The target is a bacterial HPr domain-containing protein.

Target sequence: MIEKEVDITNKVGLHARAASLLVEAAHKFRSRIWIEKDGQVADGKNIMSLLLLAADKGSSIKIRTKGSDAAEAVQTLVRLVKNKFGEE

Starting antibody Fv, with each chain numbered sequentially: VH: EVQLVESGGGLVKPGGSLRLSCAASGFTISDYYMHWVRQTPEKRLEWVATISEGRGRTYFPDSVKGRFTISRDNAKNSLYLQMNSLRAEDTAVYYCARLGYDEEEPSYVGLDVWGQGTTVTVSS VL: DIVMTQTPLSLSVTPGQPASISCKSSQRLVQPIGINMLNWYLQKPGQSPQLLIYYASSRFSGVPDRFSGSGSGTDFTLKISRVEAEDVGVYYCMQNLGARITFGGGTKVEIK

Predicted complex (target, then binder):
């Protein structure tokens, strides 16, 4: 199990487009992926689960990965969030 | 093995302050959500403070927000509750408790470790 | 905050008979991952509360199988199939949907 904590800094937060990009990136890995915010846990490969987190700008999320490619998965997802999903 | 021990309770006058301590053994306190929960004389259980694992975000109910603060000292493996501007309704047995975590299926289990409690009495 | 309502307030049970306790929440306790975040605790006389059930229906380690939890969403039940003398105490439900946790008012269980 590998985990990293990262802040949501894009203007509109983890909304439909950003959540879709995160799910797309997550599906490229064999590892299981979980996204946690304020004690709530979402499936990183399920768009509806991610949207229920309501992770707005200023939220802190934790990304947890488990599997053979877990290190690559967490690194890729953290980079996506830190690059603001290619948004402002 | 896994243990929480509270201390620092006592008698205090309204408007006073008190600091509670919770020493943890058998686990690393910063790896878990930690809570303070109080039990009133009427036997109601009331949550009063949370500190998250890792960065240590804090959460409080409105009834104590602004009066209570929660902190931890990782070097001493200890949790603290600073209580200011105490009121009669703060009279209770104060427990520290650990929120369990399932490493196989990352999800939170209930409060799986509790201390024995420390009594706070706020009275003239 | 989420209000947790327990019924009944007290039970007087003949040893060996079943007991049932209800807990209702003011909103759904389902996390985004799909798990109901409802817990049951027992506080025996003179002791701290102890965890019995988590995820609405999962027994915590060491809890006898005469304790069972059920329910989802907003309606939850704790059942004791055969009450024993050691089961006396106050039972509490709790939600931990997020970092802000809340408890039910408690149900006192006594032996007749």
């Amino acid at each position: 199990m590998i985990e990293k904590e990262v802040d949501i800094t894009n203007k509109v937060g983890l909304h439909a487009r950003a959540a879709s990009l995160l799910v797309e990136a997550a599906h490229k890995f064999r590892s299981r992926i979980w996204i946690e915010k304020d004690g709530q846990v979402a499936d990183g490969k399920n768009i509806m689960s991610l949207l229920l987190l309501a992770a707005d700008k200023g939220s802190s999320i934790k990304i947890r990965t488990k599997g053979s490619d877990a290190a690559e998965a967490v690194q890729t997802l953290v980079r996506l969030v830190k690059n603001k999903f290619g948004e402002e | 093995e896994v243990q929480l021990v509270e201390s620092g309770g006592g008698l205090v006058k309204p408007g006073g302050s008190l600091r509670l301590s919770c020493a943890a053994s058998g686990f690393t306190i910063s790896d878990y959500y930690m809570h303070w929960v109080r039990q009133t004389p009427e036997k109601r259980l009331e949550w009063v403070a949370t500190i998250s694992e890792g960065r240590g975000r804090t959460y409080f109910p409105d009834s104590v927000k602004g009066r209570f603060t929660i902190s931890r000292d990782n070097a001493k493996n200890s949790l603290y509750l600073q209580m200011n501007s105490l009121r009669a309704e703060d009279t209770a047995v104060y427990y520290c408790a650990r929120l369990g975590y399932d490493e196989e299926e990352p999800s939170y289990v209930g409060l799986d470790v509790w201390g024995q409690g420390t009594t706070v009495t706020v009275s003239s | 905050d989420i209000v947790m309502t327990q019924t009944p307030l007290s039970l007087s049970v003949t040893p060996g008979q079943p007991a049932s306790i209800s807990c209702k929440s003011s909103q759904r306790l389902v996390q985004p991952i799909g798990i109901n975040m409802l817990n049951w605790y027992l506080q025996k006389p003179g002791q701290s509360p102890q965890l019995l059930i988590y995820y609405a229906s999962s027994r915590f380690s060491g809890v006898p199988d005469r304790f069972s939890g059920s329910g989802s969403g907003t309606d939850f039940t704790l059942k004791i199939s055969r009450v024993e003398a050691e089961d006396v105490g106050v039972y509490y439900c709790m939600q931990n949907l997020g970092a802000r946790i809340t408890f039910g008012g408690g149900t006192k269980v006594e032996i007749k």

Every structure and binding outcome here is a prediction, with no experimental measurement behind it.

The first mutant is heavy-chain R55G, in CDR-H2, where the arginine lies against target E5 and forms salt bridges with E5 and D7. Predicted affinity is essentially unchanged, so the starting design remains the current lead. Glycine makes no lasting contact, but heavy-chain Y108 gains a hydrogen bond to target R64, and shifts of this kind may offset the lost salt bridges.

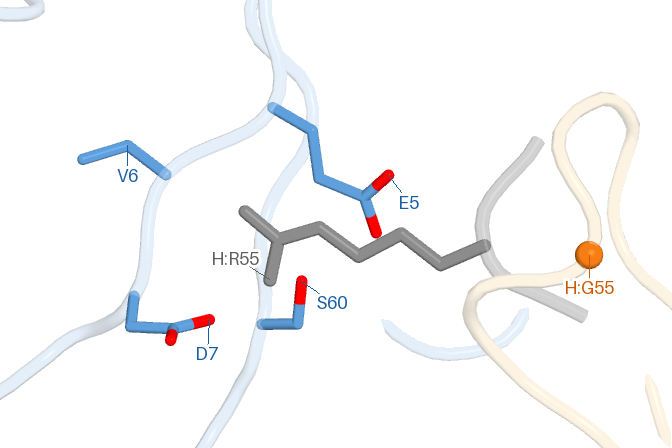
Heavy-chain R55G beside target E5, D7 and S60, with the old side chain in gray, the new residue in orange and the target in blue. Only one of the repeated predictions is pictured each time, with dashes for its possible hydrogen bonds; some don't hold up in repeat predictions, and the text doesn't count them.

Heavy-chain R57Y replaces an arginine in the same loop that only grazes target D38, G58, S59 and S60. This mutant is predicted to bind worse and is set aside. It cannot be placed reliably on the target, so we can only suspect that a neutral ring suits the neighborhood of acidic D38 less well than a positive charge.

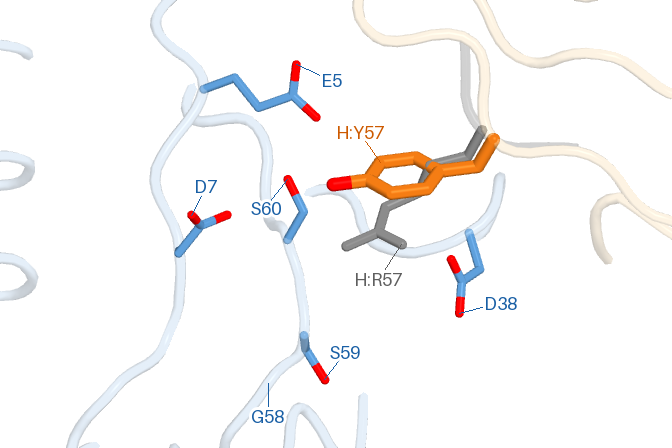
Heavy-chain R57Y with target D38, G58, S59 and S60.

Heavy-chain E53D shortens a CDR-H2 acid that pairs with target K62 and R64 while sitting near the like-charged E36. Predicted affinity increases, making this the current lead. The aspartate keeps both salt bridges, although it is now close to target E3 as well. Heavy-chain R55 and Y108 gain hydrogen bonds to target S60 and R64, respectively, so the shorter side chain may let its neighbors settle more favorably.

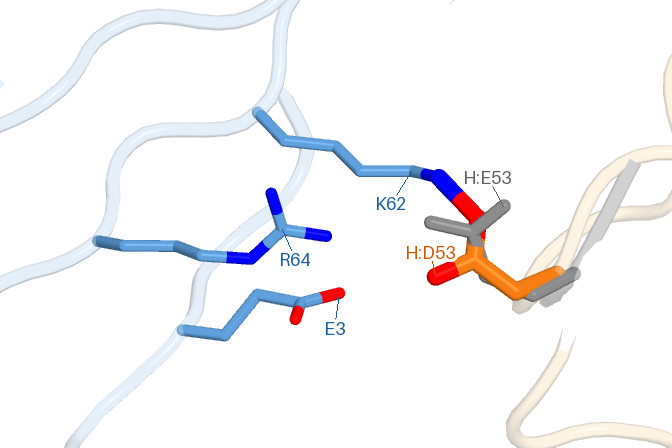
Heavy-chain E53D among target E3, K62 and R64.

In CDR-L1, light-chain Q31M changes a glutamine that hydrogen-bonds to the backbone of target G39 and rests against Q40. The result is a far poorer predicted binder, with no dependable model of the complex. Methionine is similar in length but has no amide, which suggests that hydrogen bonding to the target backbone matters here.

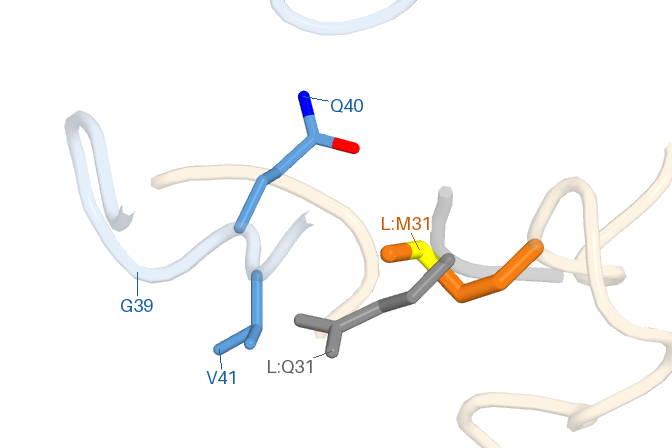
Light-chain Q31M, overlaid on the earlier design's pose, with target G39, Q40 and V41.

Next door, light-chain P32D replaces a proline that nestles against target Q40, V41, A42, S49 and L52, its backbone hydrogen-bonded to S49. Predicted affinity is lower, and the proline stays. Aspartate holds none of these contacts, and light-chain I33 also loses its grip on target V41. A charge is probably unwelcome on this largely nonpolar patch, and the loop may need proline's rigidity.

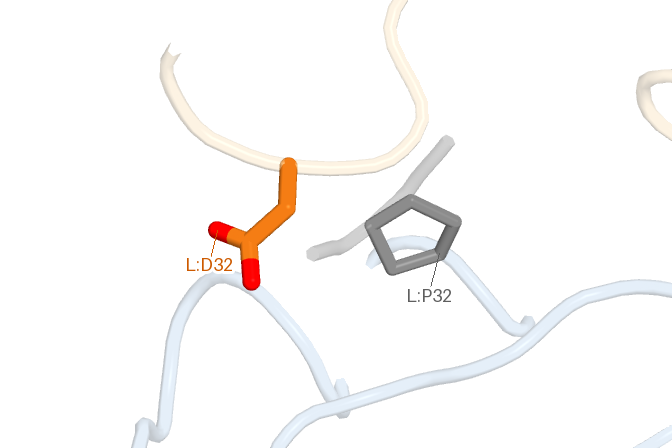
Light-chain P32D, with the old binder overlaid on the new pose and no target residue close enough to draw.

Heavy-chain R57K exchanges one basic residue for another; in the current lead, the arginine forms a salt bridge with target D38. The replacement is predicted to boost binding and is carried forward. Lysine makes the same salt bridge, so the contacts do not explain the gain, though both this result and the tyrosine's fit a preference for positive charge.

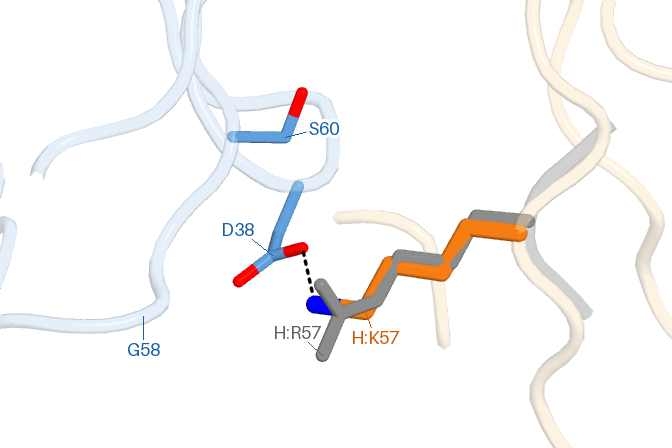
Heavy-chain R57K near target D38, G58 and S60.

Heavy-chain I29L alters a CDR-H1 residue with no persistent target contact. Predicted affinity stays level, and the current lead stands. Leucine does not engage the target either, as one might expect of a conservative swap outside the interface.

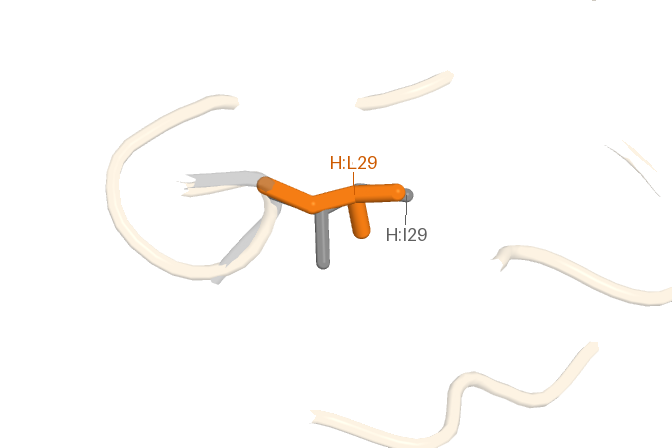
Heavy-chain I29L, with no target residue near enough to show.

Light-chain I33V trims a residue that leans on target V41 and shares a backbone-to-backbone hydrogen bond with it. The mutant is predicted to bind about equally well and is not adopted. Valine preserves both interactions and also touches target A42 and D43. The main-chain bond seems to tolerate either branched side chain.

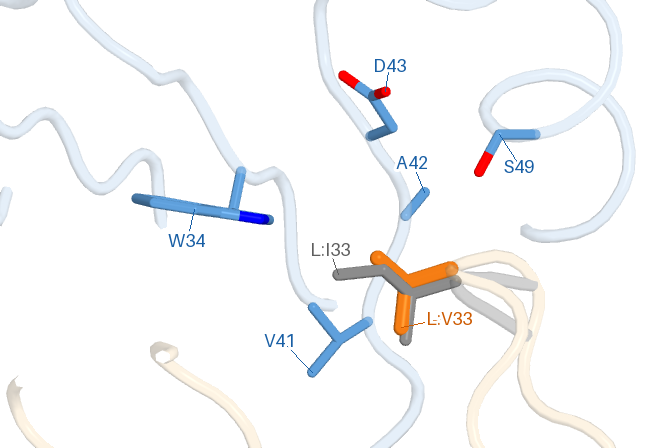
Light-chain I33V with target W34, V41, A42 and D43.

Heavy-chain D53E+R55K+Y108A spans CDR-H2 and CDR-H3. The aspartate pairs with target K62 and R64, and the arginine engages E5, D7 and S60. The tyrosine lies over target E36, G39 and V41 and hydrogen-bonds to E36 and R64. Predicted affinity decreases sharply, and the set is dropped. Glutamate loses the bridge to target R64, lysine loses the hydrogen bonds to E5 and S60, and alanine makes no stable contact. Removing the ring is plausibly costly, but only the glutamate has been compared on its own, when it was less favorable than aspartate.

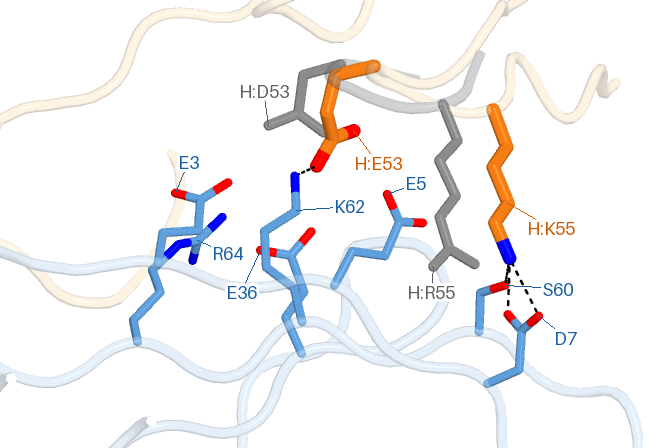
Heavy-chain D53E+R55K with target E5, D7, S60, K62 and R64.

Heavy-chain R55N replaces only that arginine, which rests on target E5, hydrogen-bonds to its backbone and to S60, and pairs with D7. This is predicted to diminish binding, so the arginine is retained. Asparagine still touches and hydrogen-bonds to target E5 but loses D7 and S60. Since glycine was tolerated in the starting design, the arginine may count for more now that it makes additional hydrogen bonds.

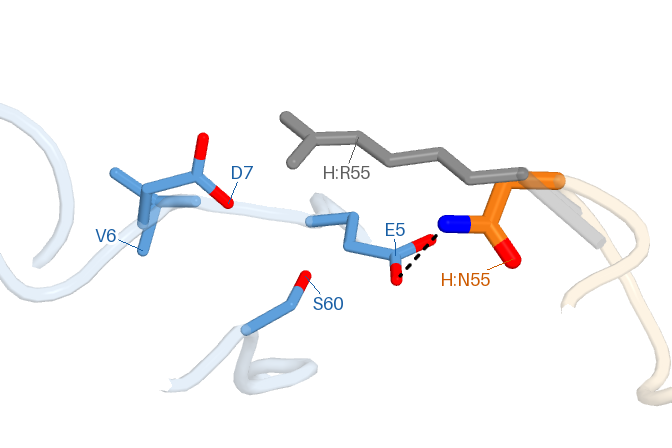
Heavy-chain R55N beside target E5, D7 and S60.

The next mutant joins heavy-chain Y101D+P106L with light-chain Q31Y. In CDR-H3, the tyrosine lies against target R64 and the proline against M1 and W34, while the light-chain glutamine contacts target G39 and Q40. It is predicted to bind far worse and is discarded. With no trustworthy placement we cannot apportion the loss, although it again accompanies removal of the glutamine's amide.

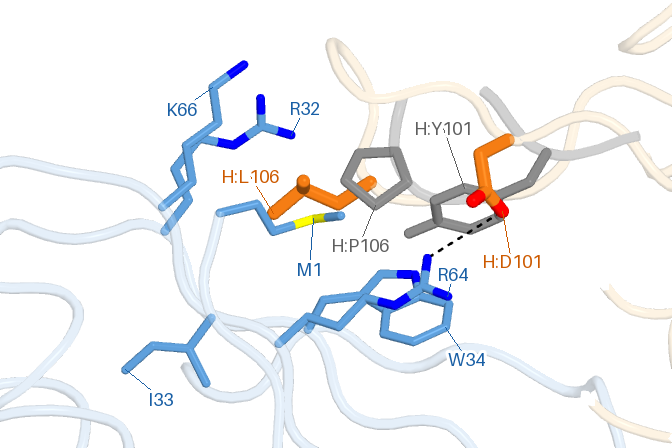
Heavy-chain Y101D+P106L with target M1, R32, W34, R64 and K66.

Light-chain Q31V puts a short, branched residue where glutamine meets target Q40 and the backbone of G39. Predicted affinity is much lower, leaving the current lead in place. Valine merely brushes target V41. Like methionine, it has no side-chain hydrogen-bond donor, which strengthens the case for an amide here.

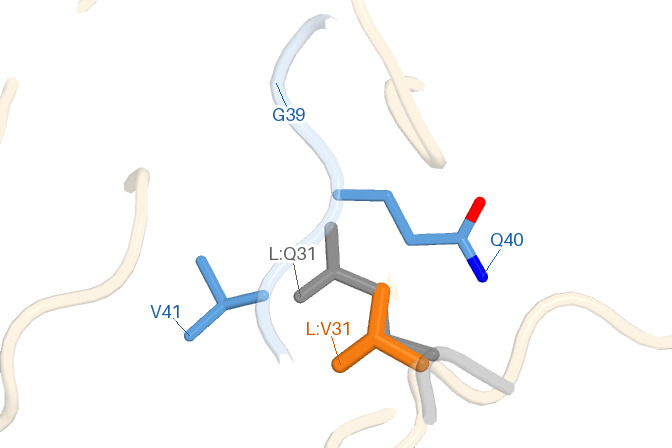
Light-chain Q31V with target G39, Q40 and V41.

Heavy-chain P106G removes the CDR-H3 proline ring that sits against target M1 and W34. This mutant is a far better predicted binder and becomes the current lead. Glycine itself only skims target W34 and V41, but heavy-chain Y101 and E103 now settle against target M1, and the backbone of heavy-chain E104 hydrogen-bonds to target R32. Added flexibility probably lets the rest of the loop fit the surface.

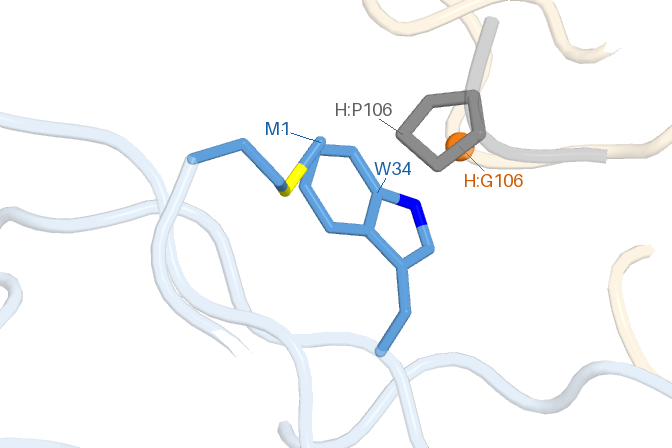
Heavy-chain P106G next to target M1 and W34.

Heavy-chain Y33S comes together with light-chain P32I+G98H. The CDR-H1 tyrosine hydrogen-bonds to target E36 and the G39 backbone, the proline covers the patch around target V41 and L52, and the CDR-L3 glycine lightly touches target D38, G39 and Q40. Predicted affinity decreases steeply, and none is kept. The bound arrangement is uncertain; lost hydrogen bonds, altered loop shape and crowding could each contribute.

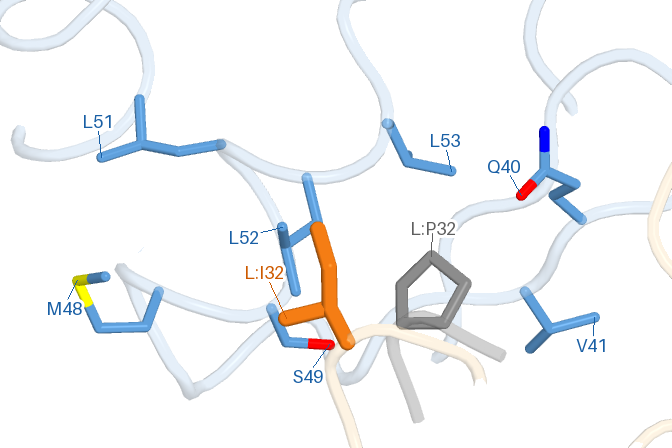
Light-chain P32I, overlaid on the earlier design's pose, with target Q40, V41, S49 and L52.

Another mutant combines heavy-chain Y59F+G106E with light-chain G98T. The CDR-H2 tyrosine rests on target D38 and hydrogen-bonds to it, while both glycines make only glancing contacts. It is a poorer predicted binder and is not taken further. Phenylalanine keeps the packing but loses the hydrogen bond, threonine meets target Q40, and glutamate touches target M1 and W34 and pairs with K66. However, the CDR-H3 contacts that came with heavy-chain G106 disappear. These losses may outweigh the additions, though no single replacement can be blamed.

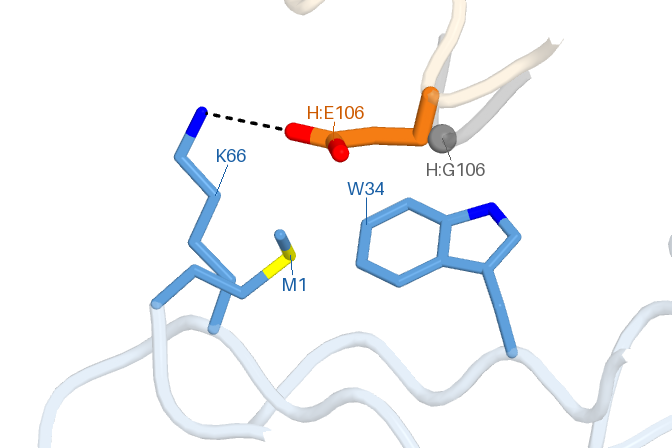
Heavy-chain G106E with target M1, W34 and K66.

Heavy-chain G100L with light-chain M37A+I101V changes residues in CDR-H3, CDR-L1 and CDR-L3 that have no sustained contact with the target. Predicted affinity is higher, and all three enter the current lead. The new residues do not engage the target either, and some contacts lapse, including those of heavy-chain Y108 and light-chain Q31 with target G39. The contacts therefore do not account for the gain; better packing beneath the loops is one possibility.

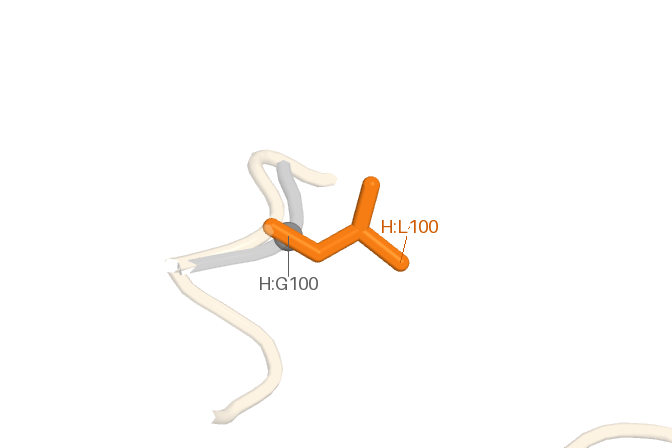
Heavy-chain G100L, with no target residue close enough to appear.

This last mutant is the best design overall and is predicted to bind far better than the start. It carries heavy-chain E53D+R57K+G100L+P106G and light-chain M37A+I101V.

Final sequence: VH: EVQLVESGGGLVKPGGSLRLSCAASGFTISDYYMHWVRQTPEKRLEWVATISDGRGKTYFPDSVKGRFTISRDNAKNSLYLQMNSLRAEDTAVYYCARLLYDEEEGSYVGLDVWGQGTTVTVSS VL: DIVMTQTPLSLSVTPGQPASISCKSSQRLVQPIGINALNWYLQKPGQSPQLLIYYASSRFSGVPDRFSGSGSGTDFTLKISRVEAEDVGVYYCMQNLGARVTFGGGTKVEIK

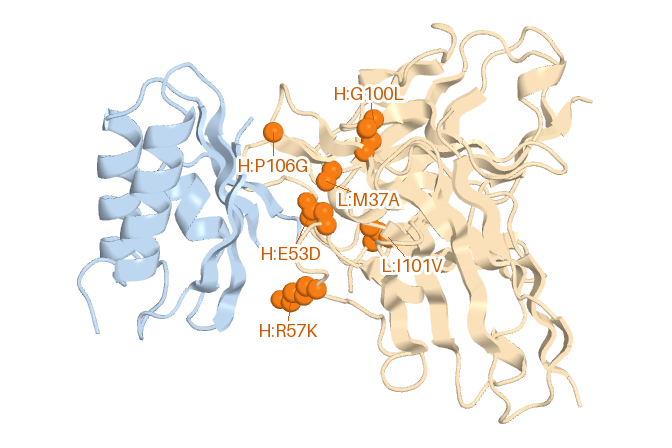
The final complex, with the target in pale blue, the binder in pale orange and side chains that differ from the start as orange spheres.

The predictions favor a binder whose CDR-H2 complements the target's mixed charges: a short acid at heavy-chain 53 for target K62 and R64, arginine at heavy-chain 55 for E5, D7 and S60, and lysine at heavy-chain 57 for D38. Tyrosines supply much of the remaining modelled interface, although none is tested alone. Heavy-chain Y33 and Y108 hydrogen-bond to target E36, heavy-chain Y59 does so to D38, and heavy-chain Y101 rests on M1 and R64. Glycine is favored at heavy-chain 106, apparently because it lets its neighbors reach the target.

Around target V41, the predictions favor an amide at light-chain 31 that can bond to the backbone (that of V41 in the final design), proline at light-chain 32, and isoleucine or valine at light-chain 33. They argue against nonpolar replacements for that glutamine, an acid in place of that proline, and tyrosine at heavy-chain 57.